Mutating a minibinder against a Lysobacter recombinase family protein

The target is a recombinase family protein from Lysobacter, possibly just one domain of it.

Target sequence: MTTPRTVATYIRTSIHSSEAVTQQIHLTNRFLRTQMGVTSSTIYCDDGYSGVSLERPSLQSLLSDVKAGRVDTIVVSAYDRLSRIHTHLLSLQMHFEQAGVALLTVTPLPHDYLENLHRAEPLAGLFDDQLPQGS

Starting minibinder: PSPEEREYMRRLEDMDMVAMMIVMLMEQLNRLRIAKKMRGEPDGPTPAERRVMRKIERGFRMLAMMIEDFMRKFGGRQ

The predicted pose of the binder on its target:
Amino acid sequence: MTTPRTVATYIRTSIHSSEAVTQQIHLTNRFLRTQMGVTSSTIYCDDGYSGVSLERPSLQSLLSDVKAGRVDTIVVSAYDRLSRIHTHLLSLQMHFEQAGVALLTVTPLPHDYLENLHRAEPLAGLFDDQLPQGS
Amino acid sequence: PSPEEREYMRRLEDMDMVAMMIVMLMEQLNRLRIAKKMRGEPDGPTPAERRVMRKIERGFRMLAMMIEDFMRKFGGRQ
């Protein structure tokens, strides 16, 4: 018998806003329907909570459900809804990968962000499928 | 700021960039896995998935080296 599959939608606003919550619900529902054929998800919402701390009640409920094996996919409208701290994002992504949970975003990082990554020479080969460049 | 302070901050920024690149690669892997499932293809990593997995591995190795070098130069004595 397999564990039932559950898609979770995580929503966060820094300041209470029912309009911002509704917009994130619409964006994520459209993404789920059009890209994955999914018509329903479990909503976890932290309305009016800062993105610099992981101590948000609905985020903690989501993490507990992930640990219990009740979630197989998480969708957010953008990475900064989950955390504004990149090392926290990496930690969360590693946790989700270890639990077999896919994290997806509706709005990927902008092109300018990716181009700025190329300015660091030690990082230039990270996205290259070829051998590292010679000196 | 002093040359040492600029170096300190530059290294933190580089480690932050690598962390975010790994996050993006892991999401790319998830997108590939979902597309494969939607096409009805067999389980197990495809060549595209293996390429992304190797990039993720390289990213973690790079980040670990950057953290080790940072801690050797600045860690514990501040």

Every structure and binding outcome here is computed rather than measured.

The binder's Met38 grazes target Met36, while its Lys55 rests on target Phe127 and forms a salt bridge with Asp129. What do M38R and K55M do to the predicted strength of the complex? They strengthen it. The pose shifts, and Arg38 meets Met36 and hydrogen-bonds to the target's Gln35 backbone, perhaps offsetting the lost salt bridge. Met55 only brushes target Leu114. This mutant becomes the current lead.

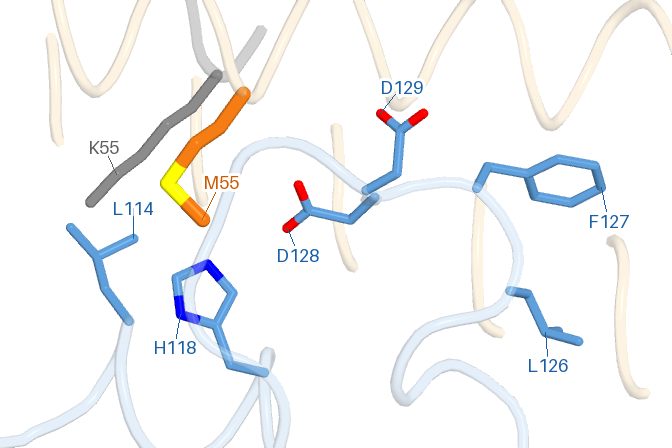
K55M near target Leu114, Phe127 and Asp129, with the old side chain gray, the new one orange and target residues blue. Dashes in these pictures mark polar contacts in a single prediction; only those that persist from model to model count as bonds in the text.

Binder Val18 and Leu63 lightly touch target Leu123 and Leu90, respectively. Would V18F and L63F tighten or loosen the modelled grip? Loosen it. Both rings settle against those leucines, but contacts with target Pro122 and Leu114 disappear elsewhere, so the added bulk may disturb the fit.

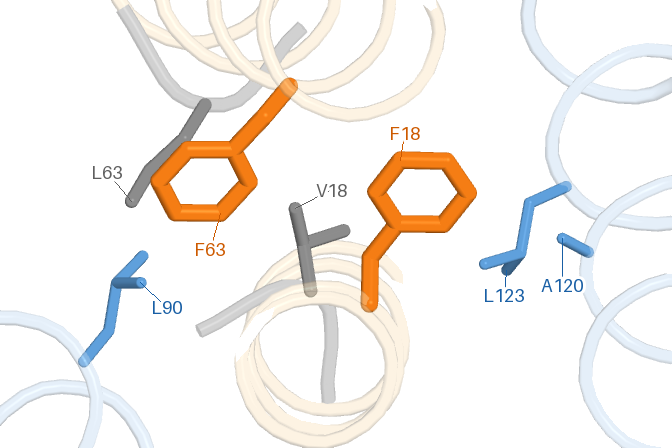
V18F and L63F with target Leu90, Ala120 and Leu123.

Binder Gln28 lies against target Leu109, Arg31 hydrogen-bonds to the Thr105 backbone, and Met62 skims Leu123. Do Q28V, R31L and M62F damage predicted binding? They do, badly. Leu31 and Phe62 find target Leu104 and Leu126, but Val28 loses touch. Leucine cannot replace arginine's side-chain hydrogen bond, which may be part of the cost.

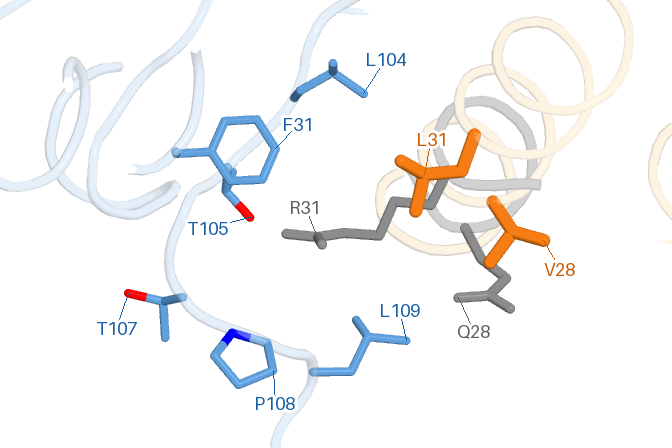
R31L and Q28V with target Leu104, Thr105 and Leu109.

Binder Asn30 sits against target Ala102, and Arg38 holds Gln35 and Met36. Are N30V and R38T expected to enhance or reduce affinity? Reduce it. Val30 keeps Ala102 and adds target Leu104, but Thr38 seems too short to retain arginine's contacts.

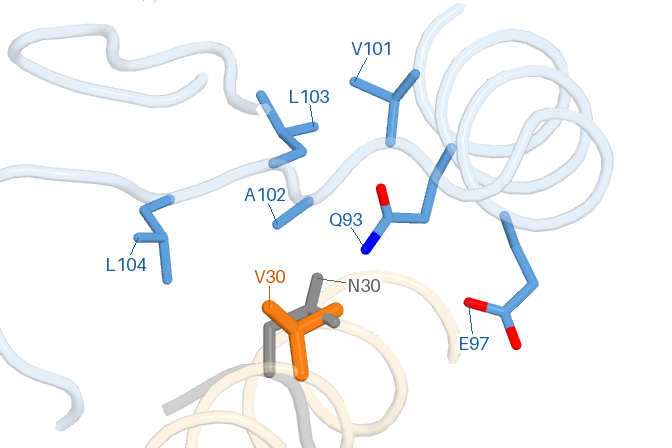
N30V with target Ala102, Leu103 and Leu104.

Binder Leu25 nestles against target Leu114 and Leu117, while Arg58 grazes Asp128 and Leu131. Are L25F and R58Q a predicted gain, loss or neither? A large loss. Phe25 trades both leucines for target Phe127, and Gln58 makes no lasting contact. A poorly fitting ring and the loss of positive charge near an acidic loop could each contribute.

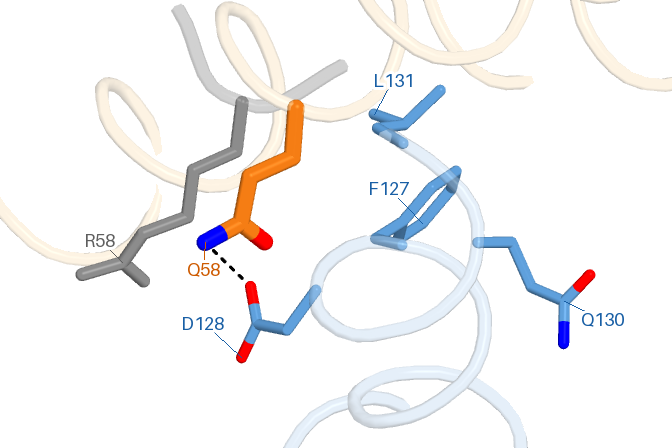
R58Q with target Asp128, Gln130 and Leu131.

Binder Met55 brushes target Leu114, and Phe60 covers Leu90 and Met94. Is predicted binding up, down or flat after M55K and F60M? Down. The restored Lys55 finds no stable partner. Met60 keeps both contacts, though a flexible chain may cover this greasy patch less well than a ring.

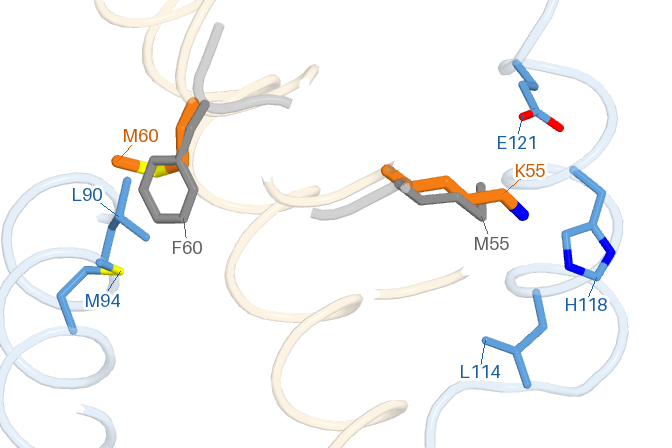
F60M and M55K with target Leu90, Met94 and Leu114.

Binder Leu25 leans on target Leu114 and Leu117, and Met62 skims Leu123. What do L25V and M62R do to the modelled complex? They weaken it greatly. Arg62 meets target Leu126 and hydrogen-bonds to the Pro122 and Ala124 backbones, but Val25 only grazes Phe127. Losing the leucine contacts again suggests that position 25 needs leucine's shape.

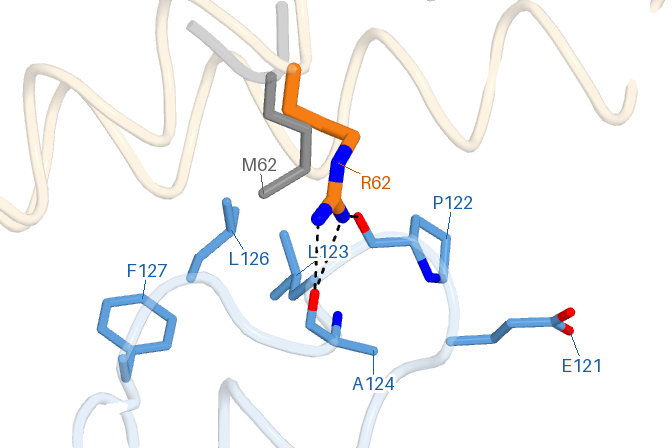
M62R with target Pro122, Ala124 and Leu126.

Binder Val23 sits among target Tyr79, Leu89 and Leu90, with a backbone hydrogen bond to Gln93, while Arg38 holds Gln35 and Met36. Would V23K and R38L tighten or loosen the predicted grip? Loosen it sharply. No reliable binding arrangement emerges. Forcing lysine's charge into a hydrophobic cluster is a plausible cause, though Leu38 also gives up hydrogen bonding.

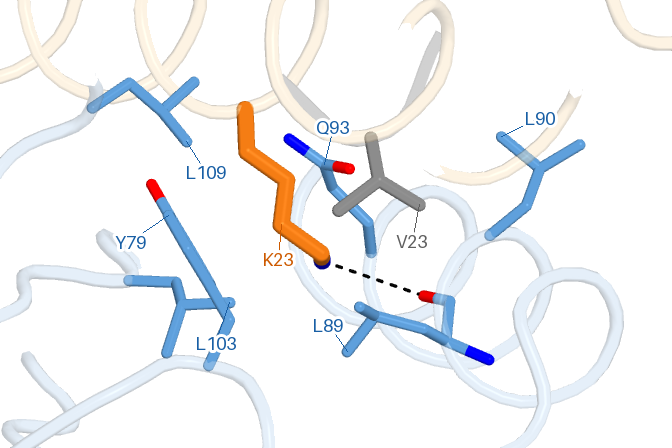
V23K with target Tyr79, Leu89, Leu90 and Gln93.

Binder Asp16 hydrogen-bonds to target His86, while Glu27 hydrogen-bonds to Tyr79 and Thr105 and touches Leu104. Do D16E and E27D harm modelled binding? Yes, severely. Glu16 stays with His86, now bonding to its backbone. Asp27 keeps only Tyr79, apparently too short to span the gap to the Leu104–Thr105 strand.

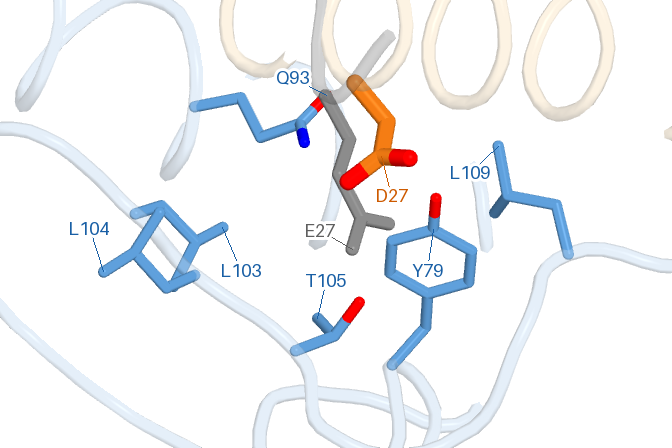
E27D with target Tyr79, Leu104 and Thr105.

Binder Asp14 just reaches target Pro122, and Glu27 links Tyr79 to Thr105. Should we expect D14V and E27R to raise or lower affinity? Lower it greatly. The binder's placement becomes uncertain, so contacts cannot explain the result. Arginine may be too large for the space glutamate occupies.

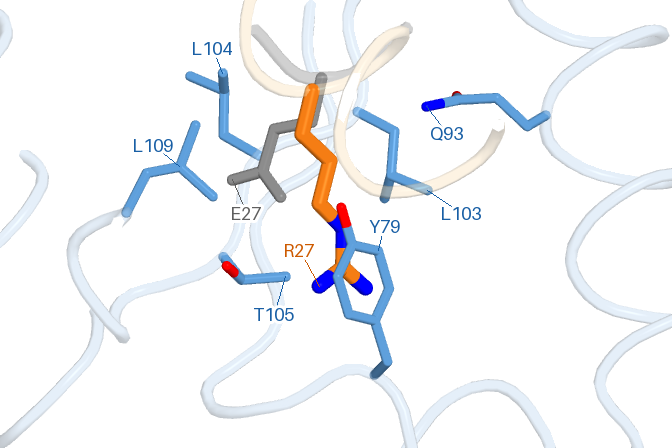
E27R laid onto the earlier design's pose, with target Tyr79, Leu104 and Thr105.

Binder Met20 lies against target Tyr79, His86 and Leu89, and Met26 against Gln93, Met94 and Glu97. Do M20S and M26Q count as a predicted gain, a loss or neutral? A heavy loss, with no trustworthy pose. Both mutations make central side chains polar, and serine probably leaves much of Met20's space empty.

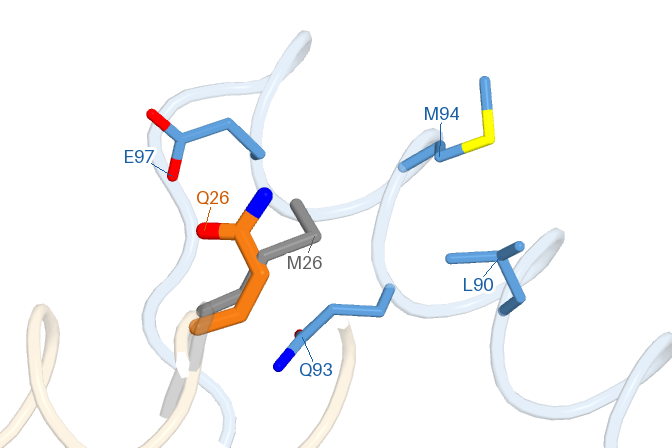
M26Q laid onto the earlier design's pose, with target Gln93, Met94 and Glu97.

Binder Met24 touches target Tyr113, and Phe60 spans Leu90 and Met94. Does computed binding go up, down or stay flat with M24L and F60L? Down. Leu24 keeps Tyr113, but Leu60 holds only Met94, another hint that this patch prefers a broad ring.

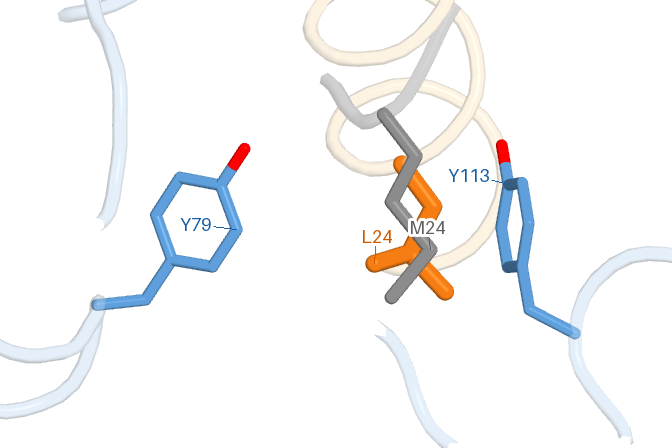
M24L with target Tyr79 and Tyr113.

Binder Met26 lines target Gln93, Met94 and Glu97, Glu27 bonds to Tyr79 and Thr105, and Arg38 holds Gln35 and Met36. What do M26S, E27L and R38N do to predicted binding strength? Nothing notable, so the current lead stays. In a shifted pose, Ser26 retains Gln93 and Asn38 keeps the Gln35 hydrogen bond. Leu27 fits against target Leu103, Thr105 and Leu109, suggesting that hydrophobic contact can stand in for glutamate's hydrogen bonds.

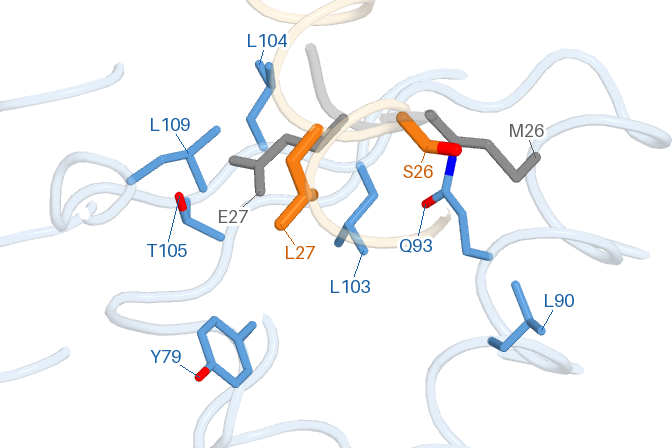
E27L and M26S with target Gln93, Leu103, Thr105 and Leu109.

Binder Met20 contacts target Tyr79, His86 and Leu89, Met21 contacts Leu117 and Leu123, and Arg33 forms a salt bridge with Glu97. Would M20A, M21N and R33L tighten or loosen the computed grip? Loosen it drastically. The binder adopts a different pose, in which Ala20 keeps only His86 and the other two lack steady partners. Removing hydrophobic bulk and a charge pair together probably unseats the helix.

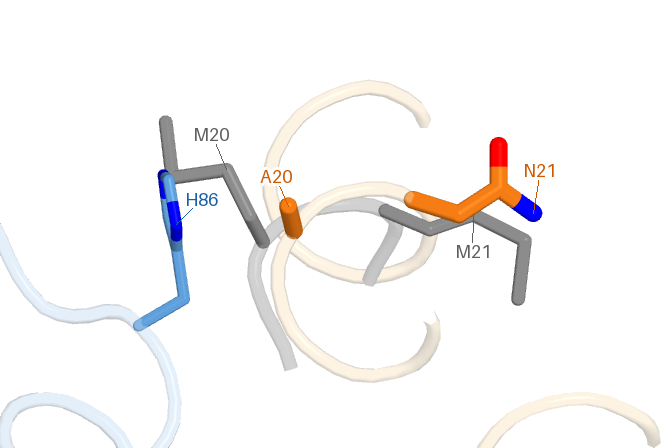
M20A and M21N near target His86, with the old binder laid onto the new pose.

Binder Asp14 and Val18 graze target Pro122 and Leu123, respectively, and Ala19 touches Leu90. Do D14E, V18A and A19I damage predicted binding? No, it improves. Glu14 rests more fully on Pro122, Ala18 still grazes Leu123, and Ile19 spans target His86 and Leu90. Binder Met21 also gains target Leu126 and Phe127. Redistributing bulk may seat the helix better, and all three mutations enter the current lead.

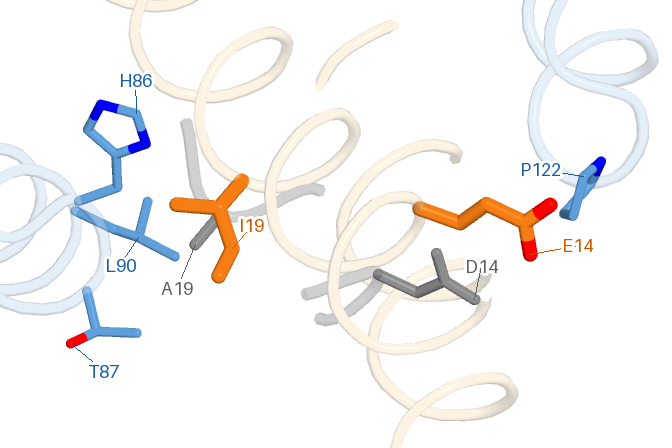
A19I and D14E with target His86, Leu90 and Pro122.

Binder Ile22 touches target Leu90. In the current lead, Arg58 lies on target Leu126, bonds to the Gly125 backbone and forms a salt bridge with Asp129. Are I22W and R58Y expected to enhance or reduce affinity? Reduce it steeply. Trp22 adds target Gln93 and Met94, but the pose shifts and Tyr58 loses hold of the loop. Crowding and the missing charge could both matter.

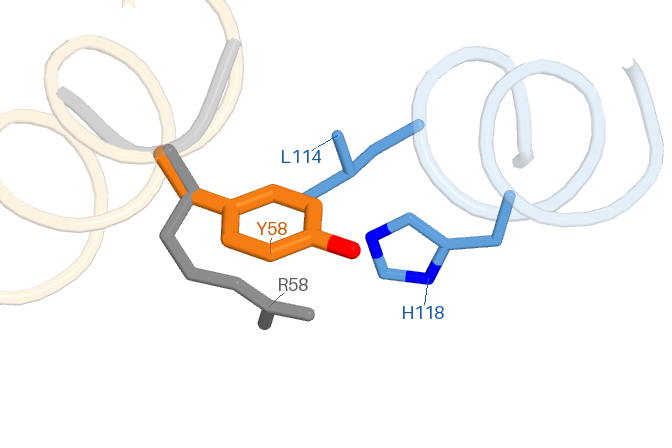
R58Y near target Leu114 and His118, with the old binder laid onto the new pose.

Binder Asn30 touches target Ala102 and bonds to the Leu103 backbone, while Gly59 is scarcely in contact with Leu126. Are N30Q and G59L a predicted gain, loss or neither? A gain. Gln30 keeps asparagine's contacts and adds hydrogen bonds to target Gln93 and Glu97, while Leu59 settles against Leu126. Extra reach plausibly helps at both sites, and both mutations are kept.

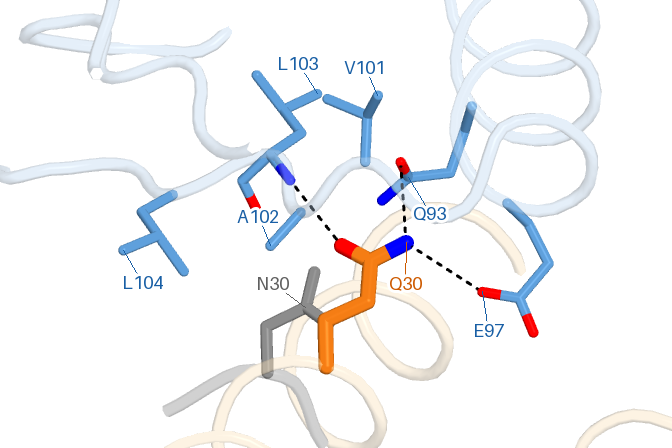
N30Q with target Gln93, Glu97, Ala102 and Leu103.

The best design overall carries D14E, V18A, A19I, N30Q, M38R, K55M and G59L. It has a confidently modelled interface and is predicted to bind far better than the starting minibinder.

Final sequence: PSPEEREYMRRLEEMDMAIMMIVMLMEQLQRLRIAKKRRGEPDGPTPAERRVMRMIERLFRMLAMMIEDFMRKFGGRQ

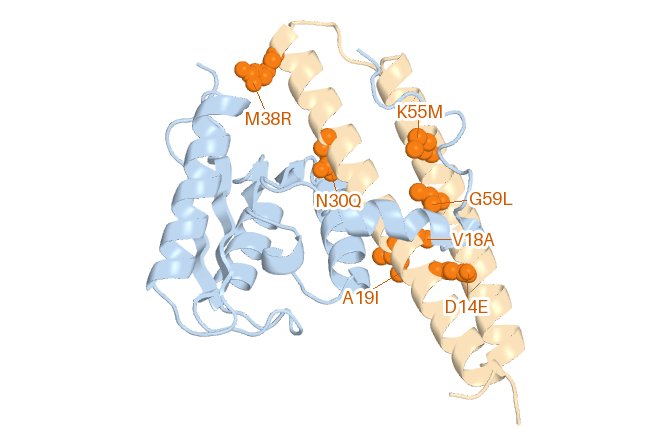
The final complex, with the target pale blue, the binder pale orange and side chains that differ from the start as orange spheres.

Since the mutations came in groups, preferences at single positions are inferences. The predictions favor a hydrophobic face on the binder's first helix: Ile19, Met20, Ile22 and Val23 against target Tyr79, His86, Leu89 and Leu90, and Met21 against Leu117, Leu123 and Phe127. They also favor a small residue at binder position 18 and leucine at 25, although Leu25 has no clear target contact in the final model. On the second helix, Phe60 suits target Leu90 and Met94, while Leu59 and Met62 suit Leu126 and Pro122–Leu123.

Around that core, the predictions favor polar side chains with reach. Binder Glu27 bonds to target Tyr79 and Thr105, though leucine appears tolerable there, and Gln30 bridges Gln93, Glu97 and the Leu103 backbone. Arg31 and Arg38 bond to the target backbone, while Arg33 and Arg58 pair with target Glu97 and Asp129. On the binder, the predictions argue against shrinking Met20 or Met21, putting a charge at 23, using aspartate or arginine at 27, removing Arg58's charge, or adding large rings at 18, 22 or 25 just to gain contact.